Changing a nanobody against an Acidobacteriota DUF1858 domain

The target, a DUF1858 domain-containing protein: MVQIKPEDLVEDVIQKYPQTVKIFMDFDFPCLICGEPVWGTIKENADRSGVTGDKFDKMMEALNKAVENE

The starting nanobody: QVQLVESGGGPVEAGGSLRLSCAASGRTDSIMLFAWFRQAPGKEREFLSVLNWRRGNQSIADSVKGRFTMSRDPAKITVYLQMNGLKPEDTAVYYCAAIRTLYSSDGGRRLLYADWGQGTQVTVSS

Backbone model:
Amino acid sequence: MVQIKPEDLVEDVIQKYPQTVKIFMDFDFPCLICGEPVWGTIKENADRSGVTGDKFDKMMEALNKAVENE
Amino acid sequence: QVQLVESGGGPVEAGGSLRLSCAASGRTDSIMLFAWFRQAPGKEREFLSVLNWRRGNQSIADSVKGRFTMSRDPAKITVYLQMNGLKPEDTAVYYCAAIRTLYSSDGGRRLLYADWGQGTQVTVSS
Repeated sequence: MVQIKPEDLVEDVIQKYPQTVKIFMDFDFPCLICGEPVWGTIKENADRSGVTGDKFDKMMEALNKAVENE
Repeated sequence: QVQLVESGGGPVEAGGSLRLSCAASGRTDSIMLFAWFRQAPGKEREFLSVLNWRRGNQSIADSVKGRFTMSRDPAKITVYLQMNGLKPEDTAVYYCAAIRTLYSSDGGRRLLYADWGQGTQVTVSS
């Protein structure tokens, strides 16, 4: 079952699944730790950050792999 | 704003242990997550661990899993990093971060913001 979807809010995902923080960082997703506000869905943030196409698919796979036993 | 103060660093021999502390003050009611990072000379800051403040569940980076663990003391608004089996390659400045939520004025949208401590030096001799 897919537990993380592109329309999920980033803050909800990292709150529920802290292990996703590292994955977002590994894919150069919006910098959660850069001192600027982060908001919106995974898809919205990926689009703003140029995480598109195959890279986006691989990030979503990594996120769901990290939480598959939750 | 949140102020974070790390402590507990210092010199230690290889194989030894240290417990780092990160005490939070200020607007701490908005803190969602605490995280530990480290930065060795000439390298980018490395993620080590993250803890959900309210629930206590955590995630530890694979590179240190089995050796490092986080814990918390809600009464002191403090998180800890227990570091065992230390190696010379663990030498770095260790940083605590707090990820907070804020509500935007334009529709109830939640925003994330990170505050950082000043760091504490850990030096592991061979």

The site spans a helical region of the target, from Glu11 to Met25, and a loop, from Leu32 to Trp39. Both chains are numbered sequentially, without an antibody scheme. All structures and binding outcomes here come from computation, not experiment. Each mutant changes the incumbent, the best nanobody so far, and is judged against it.

Is it true that Asn57Trp would leave predicted binding unaffected? Asn57, in CDR2, rests on the target's Pro18. No, binding is predicted to drop. Tryptophan lies against the target's Lys16 instead, perhaps being too bulky to settle on the proline.

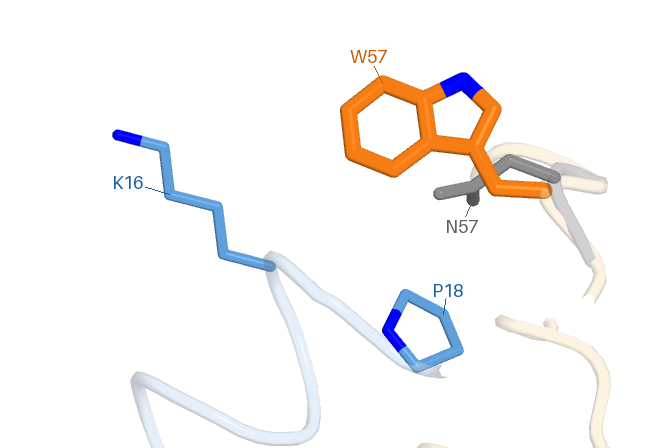
Asn57Trp beside the target's Lys16 and Pro18, with the old side chain gray, the new one orange and target residues blue. In every panel, a dashed line is a polar contact in that particular model; the text follows the consensus of the predictions, so the two can differ.

Does modelled binding rise after Ser59Glu + Arg109Tyr? Ser59, in CDR2, touches the target's Pro18 and Gln19, and Arg109, in CDR3, lies on its Trp39. No, it falls. The mutant has no reliable pose, so contacts cannot explain the loss.

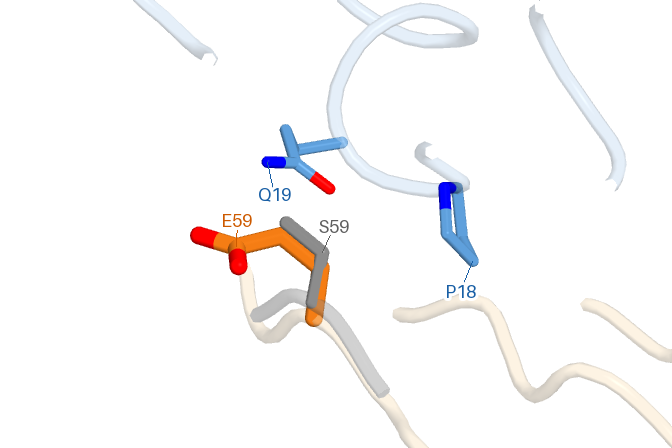
Ser59Glu with the target's Pro18 and Gln19.

Is Val50Ile + Arg110Ser predicted to be better, worse or the same as the incumbent? Val50, in CDR2, covers the target's Pro18 and Val21, while Arg110, in CDR3, forms salt bridges with its Glu11 and Asp12. About the same. Isoleucine keeps both contacts, serine hydrogen-bonds to Glu11, and extra packing appears elsewhere, possibly offsetting the lost bridges.

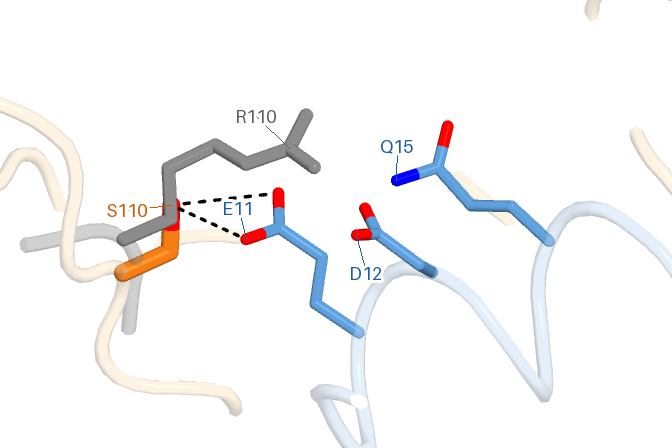
Arg110Ser with the target's Glu11, Asp12 and Gln15.

How does Val50Ile + Leu112Asn alter modelled recognition? Val50 sits on the target's Pro18 and Val21; Leu112, in CDR3, presses against its Glu11 and Val38 and shares a backbone hydrogen bond with Val38. Recognition worsens. Ile50 again keeps its contacts. Asn112 retains the backbone bond and adds another hydrogen bond but loses leucine's packing, the likelier cost.

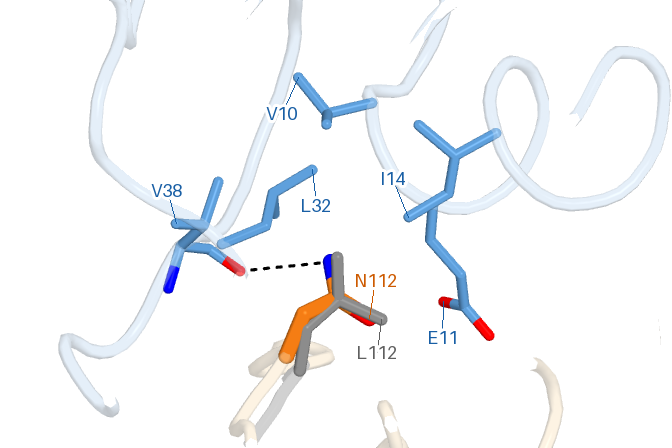
Leu112Asn among the target's Val10, Glu11, Ile14, Leu32 and Val38.

Would Met32Tyr + Tyr113His leave predicted binding unaffected? Met32, in CDR1, meets the target's Ile14 and Gln15, and Tyr113, in CDR3, grazes its Gly35, Glu36 and Pro37. No, binding would drop. The placement becomes too uncertain to show which change is responsible.

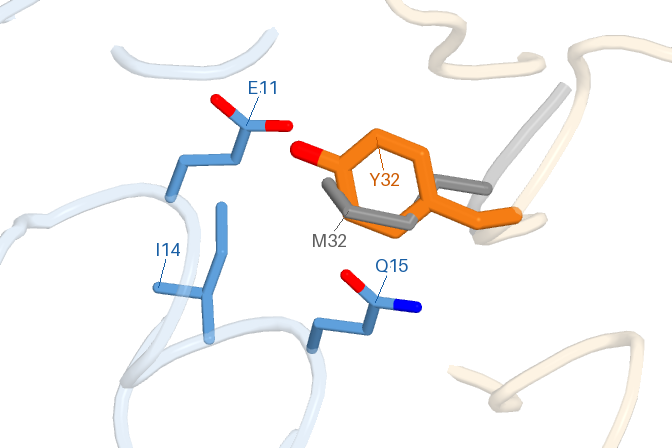
Met32Tyr near the target's Glu11, Ile14 and Gln15.

Determine whether predicted binding rises after Val50Leu + Arg109Leu. Val50 contacts the target's Pro18 and Val21, and Arg109 its Trp39. No, it falls sharply. No dependable pose emerges, leaving the cause open, although both replacements are hydrophobic and might seem suited to these nonpolar partners.

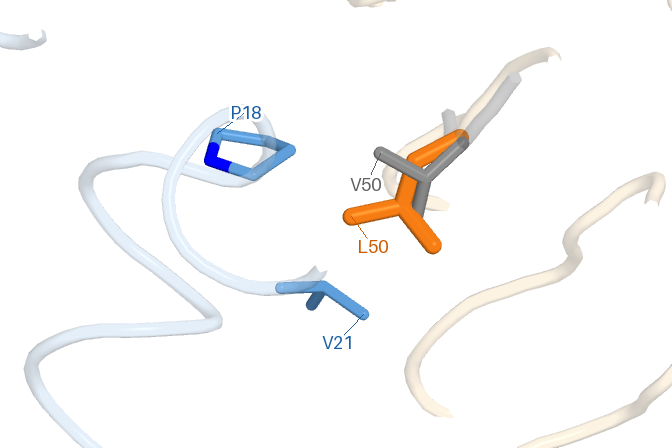
Val50Leu with the target's Pro18 and Val21.

Is Ser104Asp expected to bind better, worse or the same? Ser104, in CDR3, has no lasting contact with the target. Better, and this mutant becomes the incumbent. Aspartate has no lasting contact either, so the interface does not explain the gain; an effect on the loop's shape is one possibility.

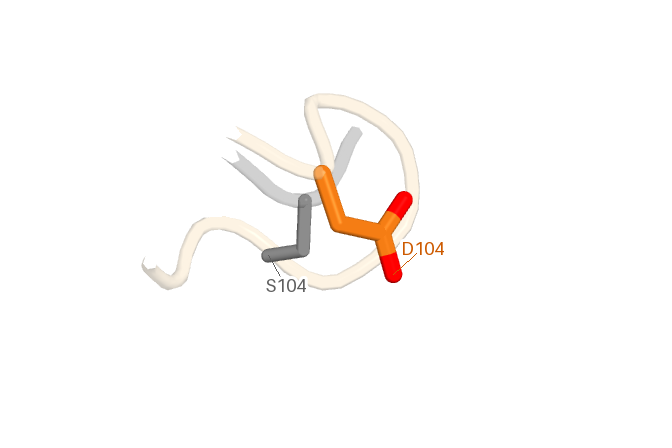
Ser104Asp, with no target residue near enough to draw.

What does Met32Thr + Leu111Ile do to predicted recognition? Met32 touches the target's Ile14 and Gln15, and Leu111, in CDR3, spans its Pro37 and Trp39. Recognition worsens. Thr32 keeps only Gln15 and Ile111 only Pro37, while the binder's Arg110 gains a salt bridge to the target's Asp12. These contacts do not establish which change is costly.

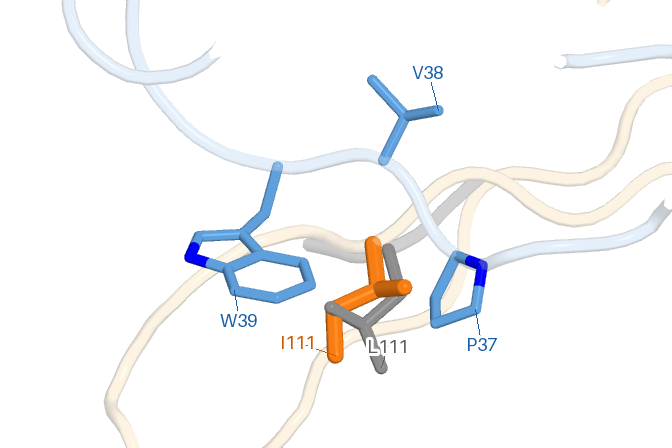
Leu111Ile beside the target's Pro37, Val38 and Trp39.

Is modelled binding indifferent to Asn52Leu? Asn52, in CDR2, hydrogen-bonds to the backbone of the target's Gln15. No, binding drops. Leucine leans on the target's Gln15 and Pro18 but cannot make that bond, and the binder's Leu33 loses the target's Ile14. A polar anchor seems worth more here than added hydrophobic surface.

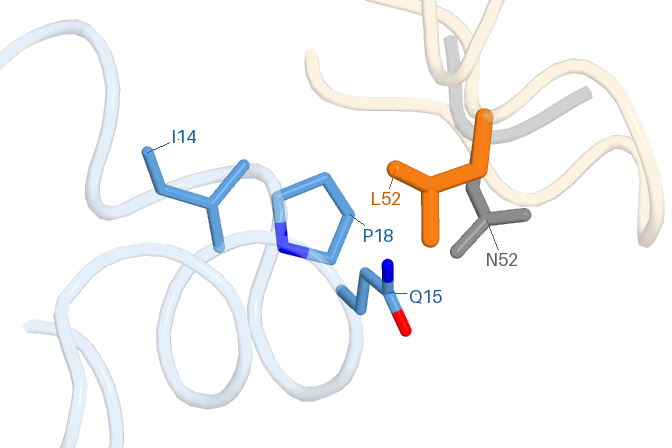
Asn52Leu with the target's Ile14, Gln15 and Pro18.

Does predicted binding rise with Ser59Gln + Thr101Lys? Ser59 now rests on the target's Gln19, and Thr101, in CDR3, only brushes its Glu11. No, it falls steeply. Gln59 keeps Gln19, and Lys101 lies against Glu11 and forms a salt bridge with it. These favorable-looking contacts leave the loss unexplained.

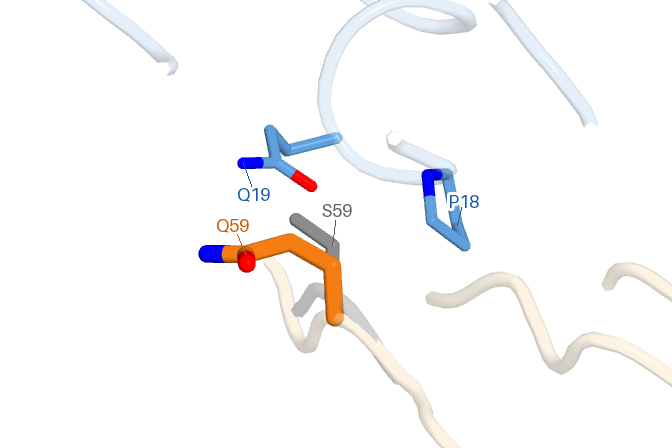
Ser59Gln beside the target's Pro18 and Gln19.

Is Met32Leu + Tyr113Ser a better, worse or equal binder in the prediction? Met32 contacts the target's Ile14 and Gln15, and Tyr113 now lies on its Pro37. About equal, so the incumbent stays. Leu32 keeps only Gln15, and Ser113 merely skims the target's Leu32. Apparently neither methionine's reach to Ile14 nor the tyrosine ring is essential.

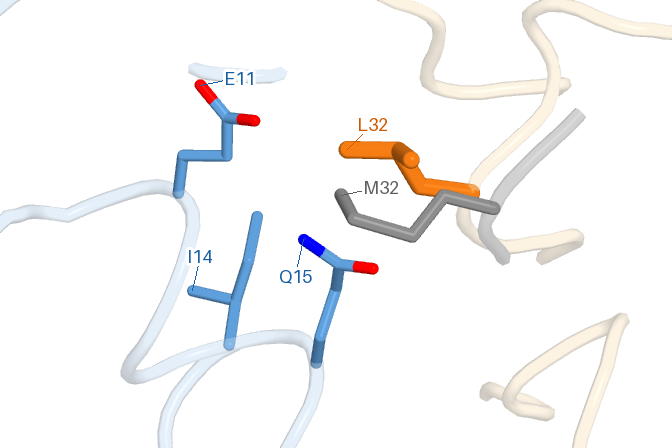
Met32Leu near the target's Glu11, Ile14 and Gln15.

How does Leu111Ser affect computed recognition? Leu111 covers the target's Pro37 and Trp39. Recognition worsens. Serine hardly reaches the target's Pro37, Val38 or Trp39, suggesting that a small polar group cannot replace hydrophobic packing on this loop.

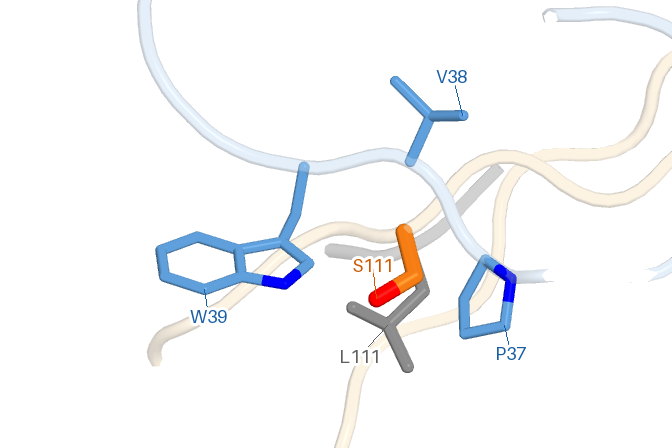
Leu111Ser with the target's Pro37, Val38 and Trp39.

Is it true that Thr101Ile + Arg109Tyr would leave predicted binding as it is? Thr101 grazes the target's Glu11, and Arg109 lies on its Trp39. No, binding would drop greatly. Ile101 now presses on Glu11, Tyr109 keeps Trp39, and the binder's Ser59 gains the target's Pro18. Nonpolar contact with an acid and the loss of arginine are both possible causes.

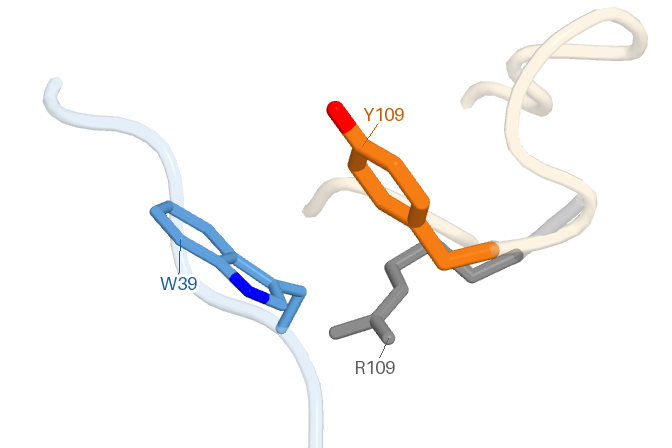
Arg109Tyr beside the target's Trp39.

Determine whether modelled binding rises after Arg109Trp alone. Arg109 rests against the target's Trp39. No, it falls a long way. Tryptophan still contacts Trp39, so touching that ring is not enough. Arginine's positive charge, which can interact favorably with an aromatic face, may be what matters, consistent with the losses in every mutant that replaces it.

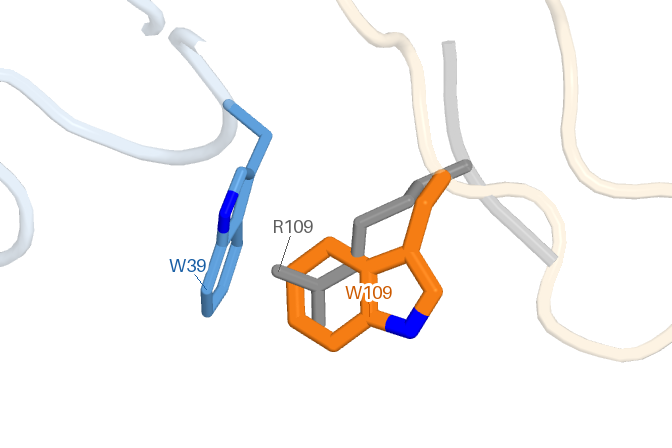
Arg109Trp against the target's Trp39.

Is Met32Ile + Thr101Arg predicted to be better, worse or the same? Met32 meets the target's Ile14 and Gln15, and Thr101 just reaches its Glu11. Better, and both changes join Asp104 in the incumbent. Ile32 keeps Gln15, while Arg101 lies against Glu11, forms a salt bridge with it and hydrogen-bonds to Gln15. The binder's Ser59 and Arg110 also pick up the target's Pro18 and Asp12, respectively. Arginine's several hydrogen-bond donors may suit this polar patch, though neither change is tested alone.

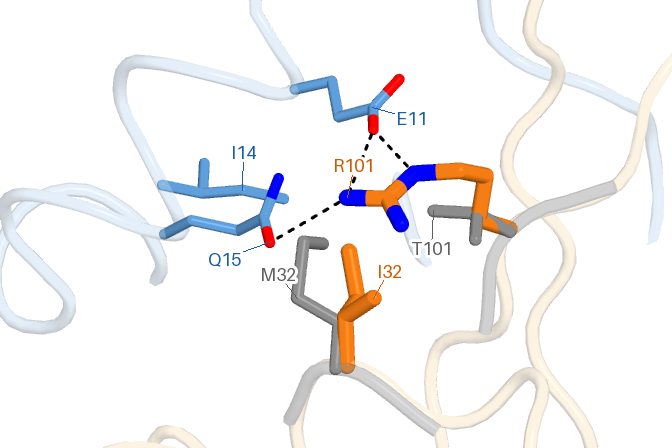
Met32Ile + Thr101Arg with the target's Glu11, Ile14 and Gln15.

How does Leu111Val + Ala114Ser alter predicted recognition? In this incumbent, Leu111 touches the target's Trp39, and Ala114, in CDR3, its Ile33. Recognition improves, and both changes are kept. Val111 sits on the target's Pro37 instead, while Ser114 retains Ile33 and hydrogen-bonds to the backbone of its Gly35. The binder's Arg101 keeps only its salt bridge. The new backbone bond plausibly helps, but the two changes cannot be separated.

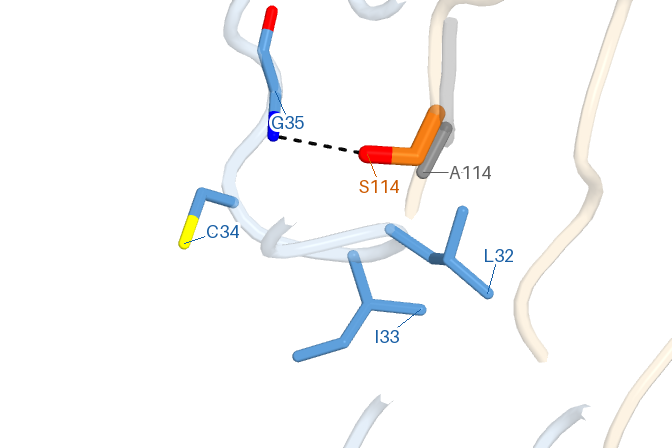
Ala114Ser beside the target's Leu32, Ile33, Cys34 and Gly35.

The best design overall carries Met32Ile + Thr101Arg + Ser104Asp + Leu111Val + Ala114Ser. It has a confidently modelled interface and is predicted to bind far better than the start.

Its sequence: QVQLVESGGGPVEAGGSLRLSCAASGRTDSIILFAWFRQAPGKEREFLSVLNWRRGNQSIADSVKGRFTMSRDPAKITVYLQMNGLKPEDTAVYYCAAIRRLYDSDGGRRVLYSDWGQGTQVTVSS

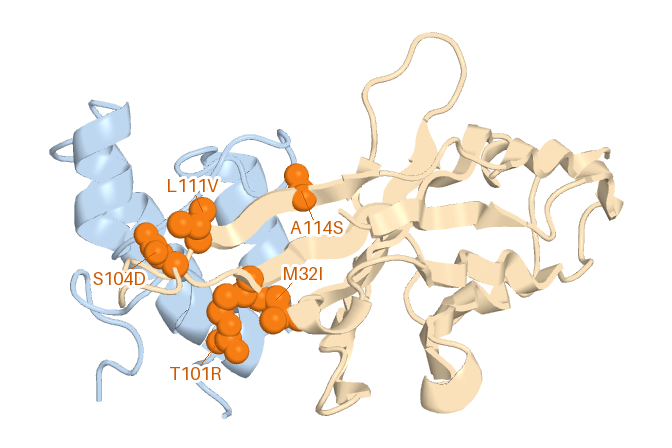
The final complex, with the target pale blue, the binder pale orange and the changed side chains as orange spheres.

On the target's helical region, the predictions favor nonpolar cover: binder Leu33 on Ile14, Val50 on Pro18 and Val21, and framework Phe37 and Phe47 on Met25. They also favor compact polar residues at binder positions 52, 57 and 59, with Asn52 bonding to the target's Gln15 backbone. The target's Glu11 pairs with binder Arg101 and Arg110, though the latter appears replaceable.

Along the target's loop, they favor binder Arg109 on Trp39, a hydrophobic residue at 111 on Pro37, Leu112 on Val38, and hydrogen bonds from Ser114 and Trp116 to the backbone of Gly35 and Ile33. The binder's Asp104 is favored without steady contact, and positions 32 and 113 allow some variation. The predictions argue against replacing Arg109, putting tryptophan at 57, trading Asn52's hydrogen bond for packing, or making 111 or, less certainly, 112 polar.